# Reshaping a minibinder against MT2917

A tyrosine stands out from a helix of UPF0039 protein MT2917, from *Mycobacterium tuberculosis*, offering a ring to pack against and a hydroxyl for hydrogen bonding. Around it, this target mixes leucines and valines with charged side chains.

Target sequence: MTEALRRVWAKDLDARALYELLKLRVEVFVVEQACPYPELDGRDLLAETRHFWLETPDGEVTCTLRLMEEHAGGEKVFRIGRLCTKRDARGQGHSNRLLCAALAEVGDYPCRIDAQAYLTAMYAQHGFVRDGDEFLDDGIPHVPMLRPGSGQVERP

Starting binder, 64 residues: SDQEFWDAVKALADAGDAAGVLERLIDRIADQYRRDRRENPEGAYERFEEAFAEAREQNPELFR

Predicted structure:
């Protein structure tokens, strides 16, 4: 079955969808990865936040990401976070599909992520480059990454 | 605290903010699972699943 791609503004996100997105995020980040940080950081319902997800015909959410706007020095910069795939749905290109859709919306604006270190090669395929030193987030290594404005990073 | 949590939920519900109520409930469920994993790990995942089901069952108006 082919998952449908959904994209909504946070303000248009109904409670059923929010429940399913947050359930998946908690299952992956809190249960599976034992992340000690609060999963909910107050940004899920901001007016400029967008949620992207894939769902089966039965309405099951299999992959999600969150796209946010930040303003540094008066300039808009996007941030992607909370990208996760349900354990039984991995290895099927779901993350790439959502990432492509989100980056199409980012367009020519710069975009940032704090990537788990084992995923940096995947983000590099989408034009992200390392933008700082690796840091440990309670034992889980992360790398800040930036996709520069004007849409692409050249790889000689 | 529990009282601060339920006061916040009630304020959101009174304002008709279904998404806000749900966000608070899920955050509490995640926190309880973290405590259970540390302090009472036997059955922790089952209690986590039950809490999600209960949140949905106890708040049917949020899902319409």
């Amino acid at each position: 079955m082919t998952e449908a791609l959904r994209r909504v503004w946070a303000k248009d996100l109904d409670a059923r969808a929010l429940y399913e997105l947050l359930k998946l995020r908690v299952e992956v980040f809190v249960v599976e990865q034992a992340c000690p940080y609060p999963e909910l950081d107050g940004r899920d319902l901001l007016a400029e936040t967008r949620h992207f997800w894939l769902e089966t015909p039965d309405g099951e959410v299999t992959c999600t990401l969150r796209l946010m706007e930040e303003h540094a020095g008066g300039e808009k910069v996007f941030r992607i976070g909370r990208l996760c795939t349900k354990r039984d749905a991995r290895g099927q290109g779901h993350s790439n599909r959502l990432l492509c859709a989100a980056l199409a919306e980012v367009g020519d604006y710069p975009c940032r992520i704090d990537a788990q270190a084992y995923l940096t090669a995947m983000y590099a395929q989408h034009g992200f480059v390392r933008d700082g030193d690796e840091f440990l987030d309670d034992g889980i290594p992360h790398v800040p990454m930036l996709r520069p404005g004007s849409g692409q990073v050249e790889r000689p | 605290s529990d009282q601060e949590f339920w006061d916040a939920v009630k304020a959101l519900a009174d304002a008709g903010d279904a998404a806000g109520v749900l966000e608070r409930l899920i955050d509490r469920i995640a926190d309880q699972y973290r405590r259970d994993r540390r302090e009472n790990p036997e059955g922790a995942y089952e209690r986590f699943e039950e809490a999600f089901a209960e949140a949905r069952e106890q708040n049917p108006e949020l899902f319409r």

That tyrosine is the target's Tyr19, and the binder covers the site with its second and third helices and a terminal loop. Every structure and outcome here is computed by prediction, with nothing measured at the bench. Each mutant carries one or more swaps in the parent, meaning the best binder so far.

## F52M

How does F52M alter the way the binder recognises the target? Predicted recognition improves, and this mutant becomes the parent.

In the third helix, Met52 lies against target Tyr19 and Lys23 as phenylalanine did, keeping its backbone hydrogen bond to Tyr19. Binder Arg56 also loses an unfavorable approach to target Arg16. The flexible methionine may let this region settle more comfortably.

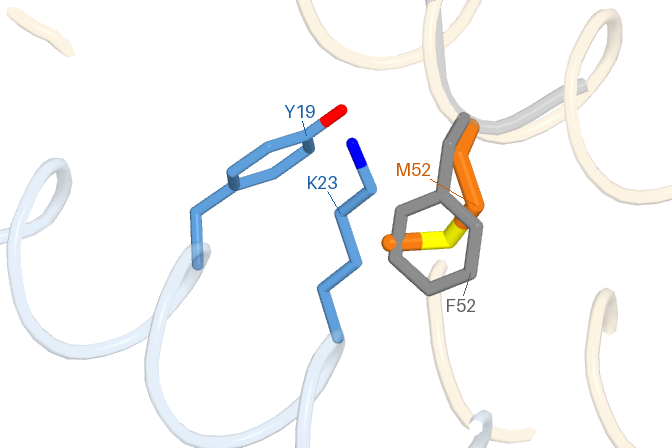
F52M beside target Tyr19 and Lys23, with the old side chain gray, the new one orange and target residues blue. These views use one predicted model apiece and draw its polar contacts as dashes; the text goes by what most predictions agree on, which may be fewer bonds.

## R34Y

Would R34Y make the binder better? Probably not; it looks far worse.

Arg34, in the second helix, rests on target Val30 and Pro36. Tyrosine trades Val30 for target Cys35, while binder Arg37 shifts its hydrogen bond from the backbone of target Val30 to that of Ala34. A rigid ring may fit poorly beside this target loop.

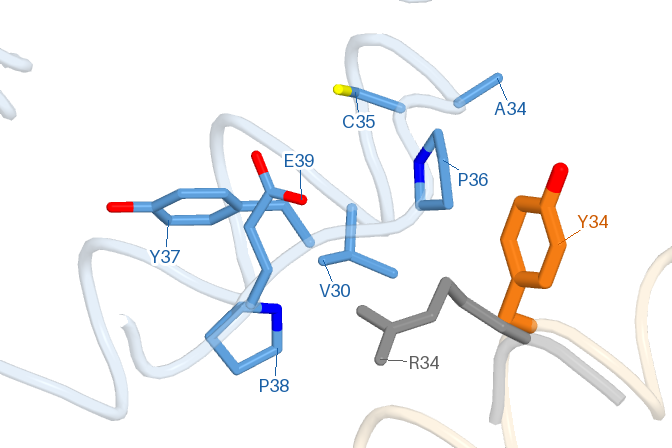
R34Y with target Val30 and the stretch from Ala34 to Glu39.

## D27V

Does the D27V mutant bind better or worse than the parent? Worse; predicted binding drops.

Either side chain at this second-helix position touches target Leu40, so a greasy valine might seem a natural match. However, binder Leu22 loses target Leu18 and Tyr19, which suggests that the swap disturbs packing further along the helix.

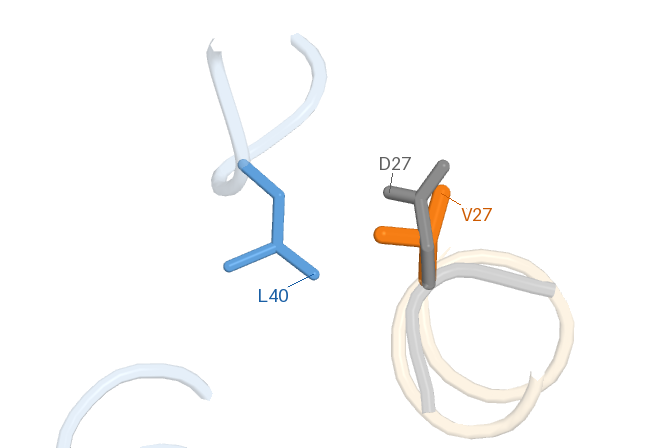
D27V next to target Leu40.

## R34D, Y45F, F48I and F63L

Suppose someone swaps in R34D, Y45F, F48I and F63L. Is that an upgrade for binding? No, the prediction is a large downgrade.

In the parent, these positions span the site, from target Ala15 and Tyr19 to Val26, Val31 and Pro36. The mutant cannot be placed reliably on the target, so its contacts are unknown and no single swap takes the blame.

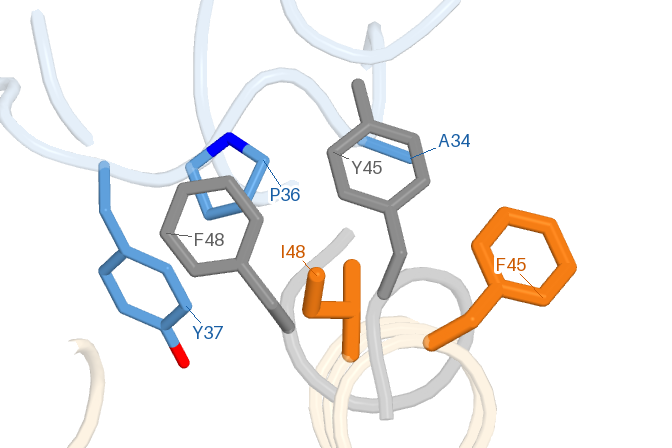
F48I and Y45F near target Ala34, Pro36 and Tyr37, with the parent laid onto the new pose.

## G20D, I26V, R34V and Y45F

How do G20D, I26V, R34V and Y45F change affinity? They are predicted to leave it about the same.

Binder position 20 still only grazes target Leu45, and Phe45 keeps the contact with target Val31. Binder Val26 gives up target Tyr19, and Val34 merely brushes the surface. In this combination, at least, binder Arg34 and the Tyr45 hydroxyl are dispensable.

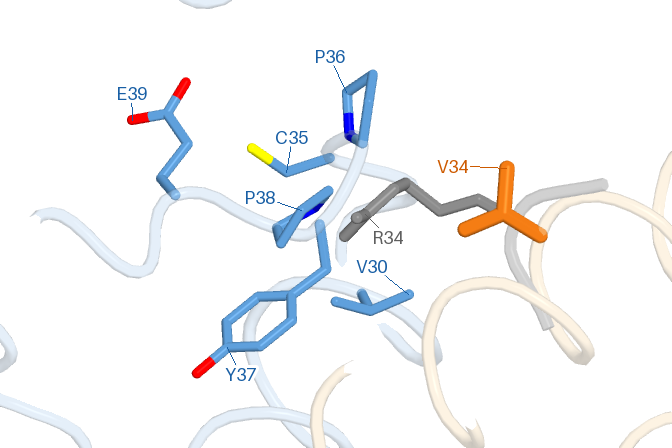
R34V with target Val30 and the loop from Cys35 to Glu39.

## R56D

How would R56D change the interaction with the target? It is expected to weaken it.

Arg56, in the third helix, leans on target Tyr19 and forms a salt bridge with target Glu20. Aspartate keeps the tyrosine contact and pairs with target Arg16 instead. The new bridge apparently does not make up for the old arrangement.

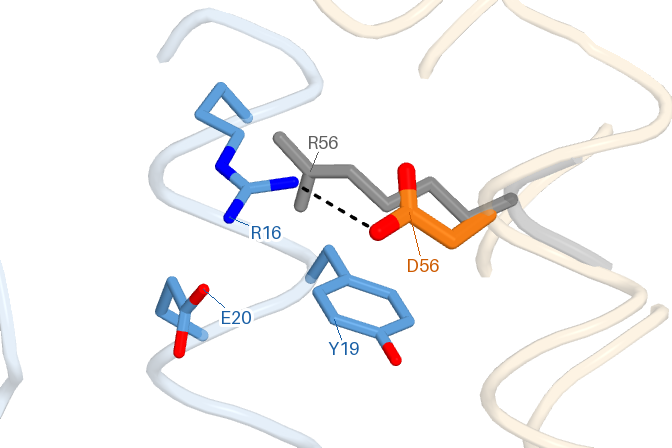
R56D among target Arg16, Tyr19 and Glu20.

## I26T, D27S, R37L and R56W

What do I26T, D27S, R37L and R56W do to recognition? Modelled recognition worsens sharply.

The original side chains cover target Tyr19, Leu22 and Leu40, and make polar links to the target's Val30 backbone and Glu20. No trustworthy pose emerges once they are replaced, so the separate costs remain unknown.

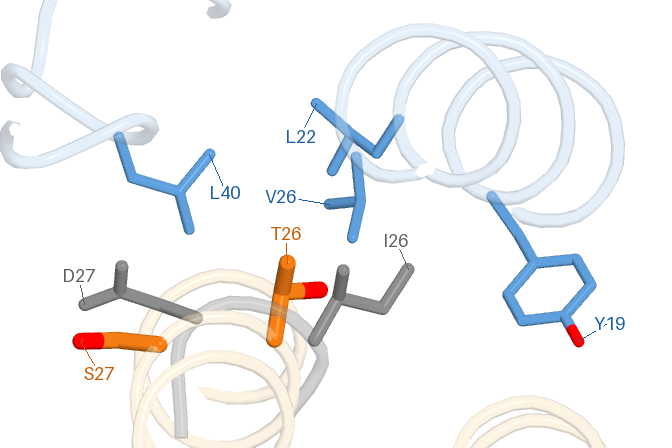
I26T and D27S with target Tyr19, Leu22, Val26 and Leu40.

## L25P, Q32N, R37K and A51S

Would L25P, Q32N, R37K and A51S improve the binder? Probably not; it looks much worse.

Of the replaced residues, only Arg37 steadily touches the target, yet the mutant finds no dependable placement. Proline inside the second helix is a plausible culprit because it interrupts backbone hydrogen bonding, though that swap is not tested alone.

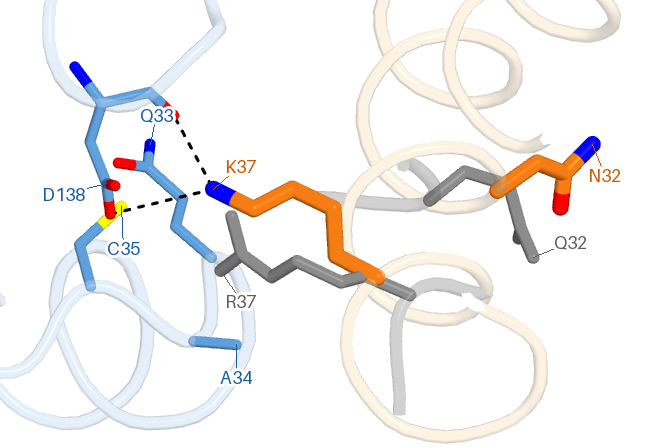
R37K and Q32N near target Gln33, Ala34, Cys35 and Asp138, with the parent laid onto the new pose.

## I26M, D27F, M52I and R56F

With I26M, D27F, M52I and R56F, is binding better or worse? Far worse, according to the prediction.

Binder positions 26, 52 and 56 all meet target Tyr19 in the parent, while 27 meets target Leu40. The new side chains are all hydrophobic, but the pose becomes uncertain. Greasiness alone seems insufficient here.

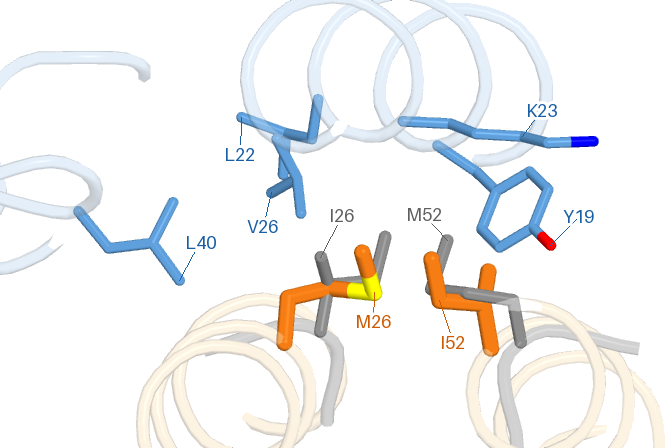
I26M and M52I with target Tyr19, Leu22, Lys23, Val26 and Leu40.

## F63Y

Suppose F63Y goes in. Is that an upgrade? No, it is a steep predicted downgrade.

Phe63, in the terminal loop, nestles against target Ala15, Arg16 and Tyr19. Tyrosine only skims Arg16, and binder Leu22 loses target Ala15 and Leu18. The added hydroxyl may be hard to accommodate in this snug spot.

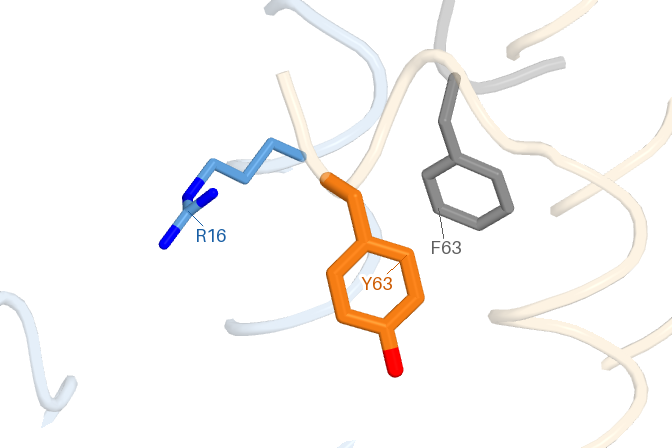
F63Y beside target Arg16, with the parent laid onto the new pose.

## R37L

How does R37L change affinity? It lowers predicted affinity greatly.

Arg37, late in the second helix, touches target Ala34 and hydrogen-bonds to the backbone of target Val30. A leucine side chain cannot make that bond, which may matter in this parent, but there is no reliable pose to confirm the explanation.

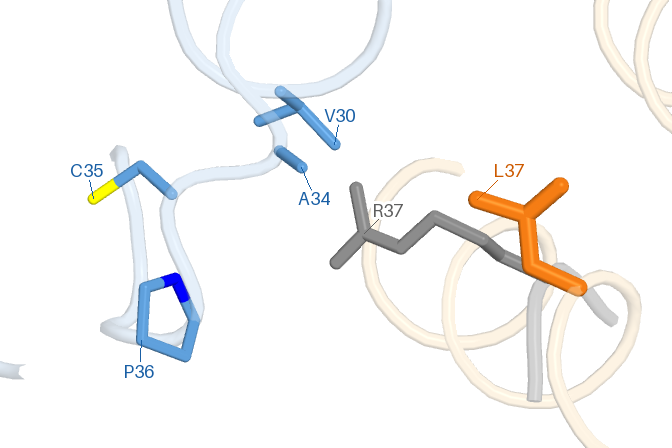
R37L with target Val30, Ala34, Cys35 and Pro36.

## R56L

What would R56L do to the interaction? It would weaken it, as modelled.

Leucine contacts target Arg16 and Tyr19 but has no charge to offer target Glu20, and binder Arg37 loses its hydrogen bond too. Aspartate and leucine both forfeit the Glu20 salt bridge and both fare worse, suggesting that the pairing is useful.

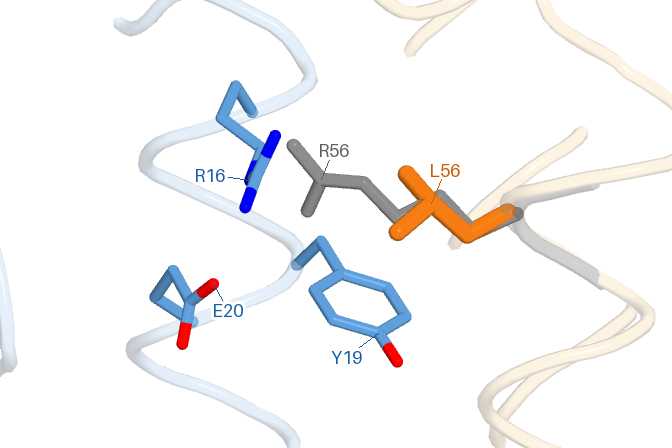
R56L among target Arg16, Tyr19 and Glu20.

## F63W

How does F63W alter recognition of the target? Computed recognition worsens.

Tryptophan retains target Ala15, Arg16 and Tyr19, consistent with a smaller penalty than tyrosine pays. However, binder Ala19 and Glu23 both lose target Leu45, so the larger ring may nudge the binder out of position.

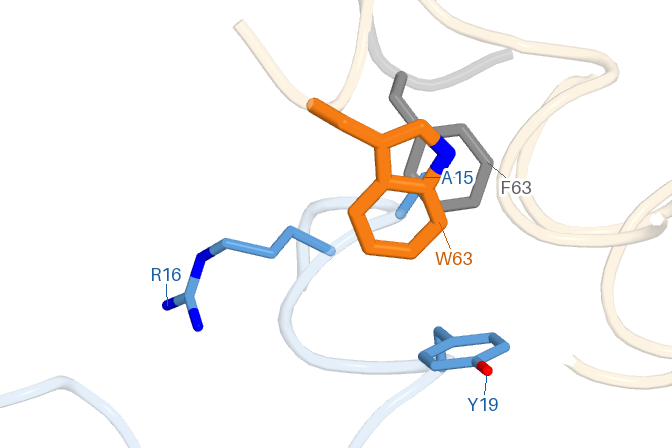
F63W with target Ala15, Arg16 and Tyr19, with the parent laid onto the new pose.

## R37M

Would R37M make the binder better? Probably not; it looks worse, though with some doubt.

Methionine is long and flexible like arginine, but it cannot donate the hydrogen bond to target Val30 and makes no lasting contact. Elsewhere, binder Arg56 loses its salt bridge and binder Glu23 approaches the like-charged target Glu39. Any of these could contribute.

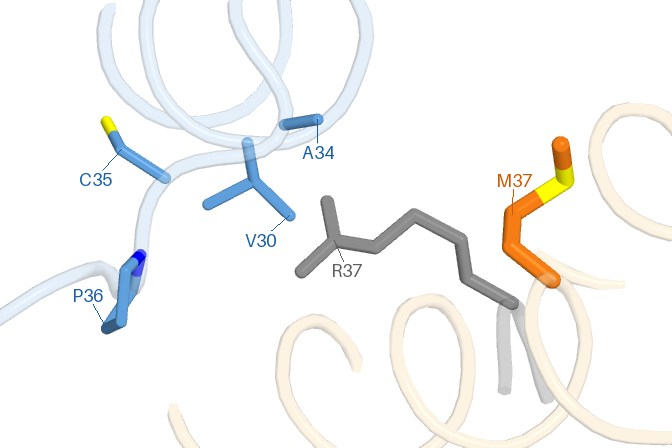
R37M with target Val30, Ala34, Cys35 and Pro36.

## G20A, L22I, R37L and Y45T

Does a mutant with G20A, L22I, R37L and Y45T bind better or worse? Worse; computed binding drops.

Binder Ala20 and Ile22 preserve their predecessors' contacts. Leu37 has no steady partner, however, and the short Thr45 scarcely reaches target Val31. Thinner coverage of the target's Val30 and Val31 is a reasonable explanation.

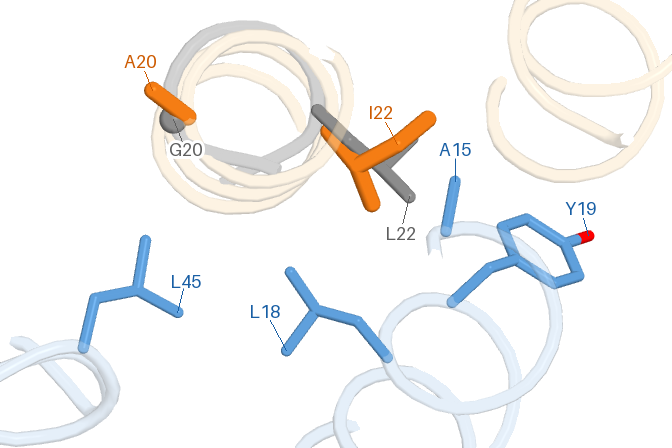
L22I and G20A with target Ala15, Leu18, Tyr19 and Leu45.

## I26V

Is I26V an upgrade for binding? No, the prediction is more of a wash.

Valine, one carbon smaller, stays on target Leu22 and lets go of target Tyr19, while binder Asp27 gains a hydrogen bond to the backbone of target Leu40. The lost contact may be minor, or the new bond may offset it.

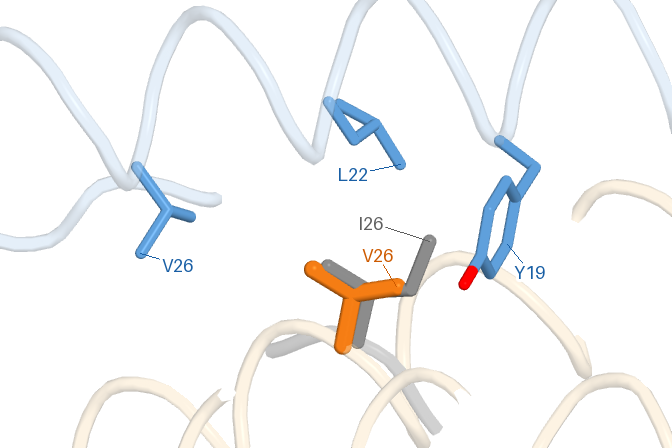
I26V beside target Tyr19, Leu22 and Val26.

## E23R, Y33A, R37L and Y45R

How do E23R, Y33A, R37L and Y45R change affinity? Predicted affinity stays about level, so the parent still carries only F52M.

Binder Arg23 removes a repulsion with target Asp44. Binder Ala33 largely vacates target Val30 and Val31, which Leu37 now covers. Binder Arg45 pairs with target Glu27, although it also nears target Arg87. Gains and losses seem to cancel, and a swap that is costly alone, R37L, is tolerated in this company.

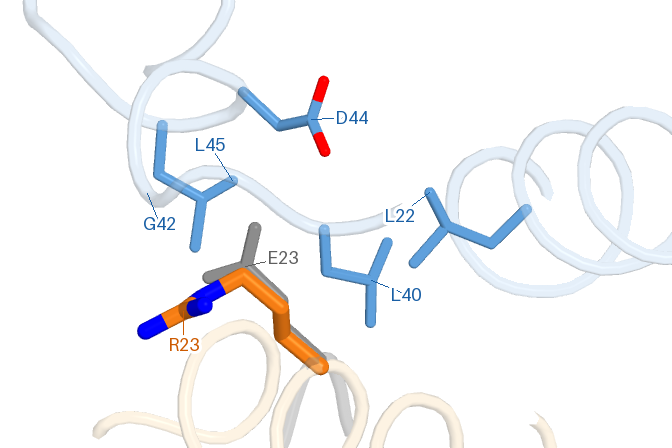
E23R with target Leu22, Leu40, Asp44 and Leu45.

## A55I

How would A55I change the interaction? It is predicted to strengthen it greatly, and this mutant becomes the parent.

Ala55, in the third helix, has no steady contact with the target. Isoleucine reaches target Tyr19 without costing any existing contact. It probably fills unused space beside the ring, burying more hydrophobic surface.

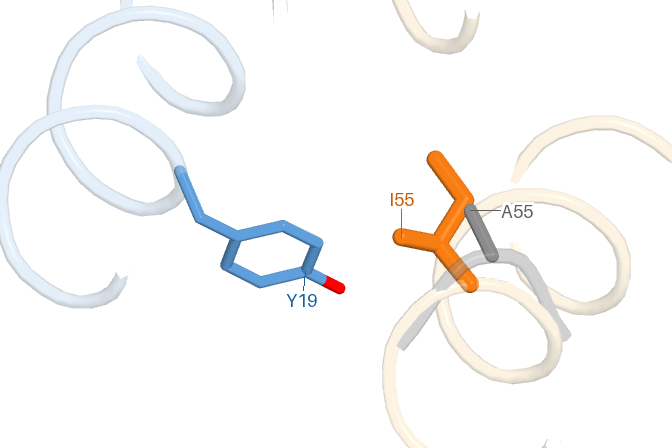
A55I beside target Tyr19.

## A18P, R37K, E50R and Q58R

How do A18P, R37K, E50R and Q58R alter recognition? Predicted recognition improves, and all four swaps are kept.

None of the new residues steadily touches the target. Lys37 gives up arginine's hold on target Val30 and Ala34, and binder Phe63 loses target Ala15, so the contacts do not explain the gain. Added positive charge might suit this acidic site, but no swap can be credited individually.

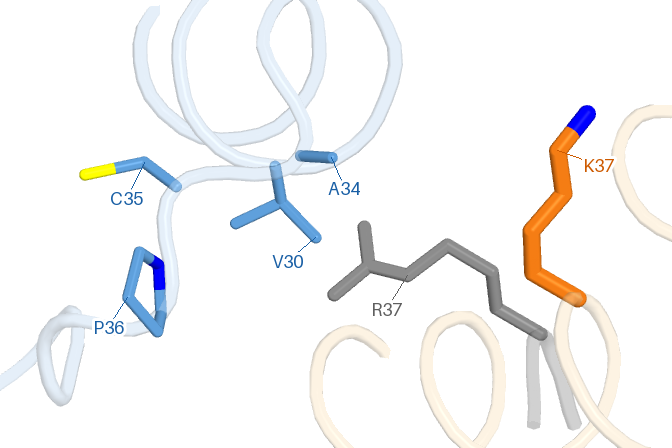
R37K with target Val30, Ala34, Cys35 and Pro36.

## What the target asks of a binder

The best design carries A18P, R37K, E50R, F52M, A55I and Q58R. It is predicted to bind far better than the starting design, with a confidently modelled interface.

Final sequence: SDQEFWDAVKALADAGDPAGVLERLIDRIADQYRRDKRENPEGAYERFERAMAEIRERNPELFR

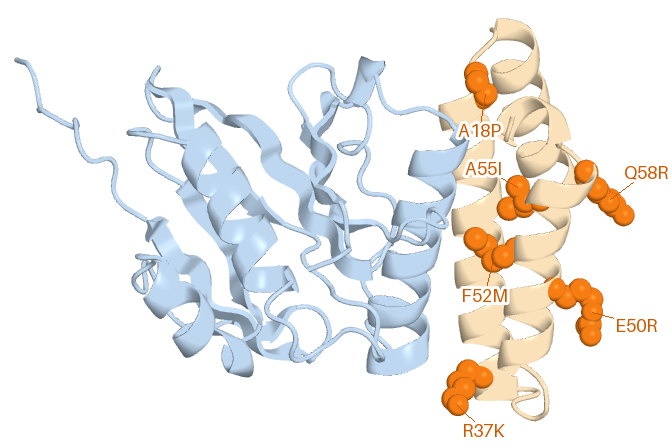
The whole final complex, with the target pale blue, the binder pale orange and side chains that differ from the start as orange spheres.

The predictions favor close, nonpolar packing around target Tyr19. Isoleucine at binder position 55 brings the largest single-swap gain, and methionine beats phenylalanine at 52. Binder Leu22, Ile26 and Phe63 complete the cluster, with valine tolerated at 26. At its edge, binder position 56 does best with arginine, which reaches both the ring and target Glu20.

Further along, binder Ala30, Tyr33, Tyr45 and Phe48 cover the target's Val26, Val30 and Val31, while binder Asp27 and Arg34 meet the neighboring target loop. Binder position 37 depends on context: arginine is favored over leucine and probably methionine as lone swaps, yet lysine serves in the best design.

The predictions argue against tyrosine or tryptophan at binder position 63, tyrosine at 34, valine at 27, and aspartate or leucine at 56. More tentatively, they also discourage proline in the middle of a binding helix and replacing several of target Tyr19's partners at once.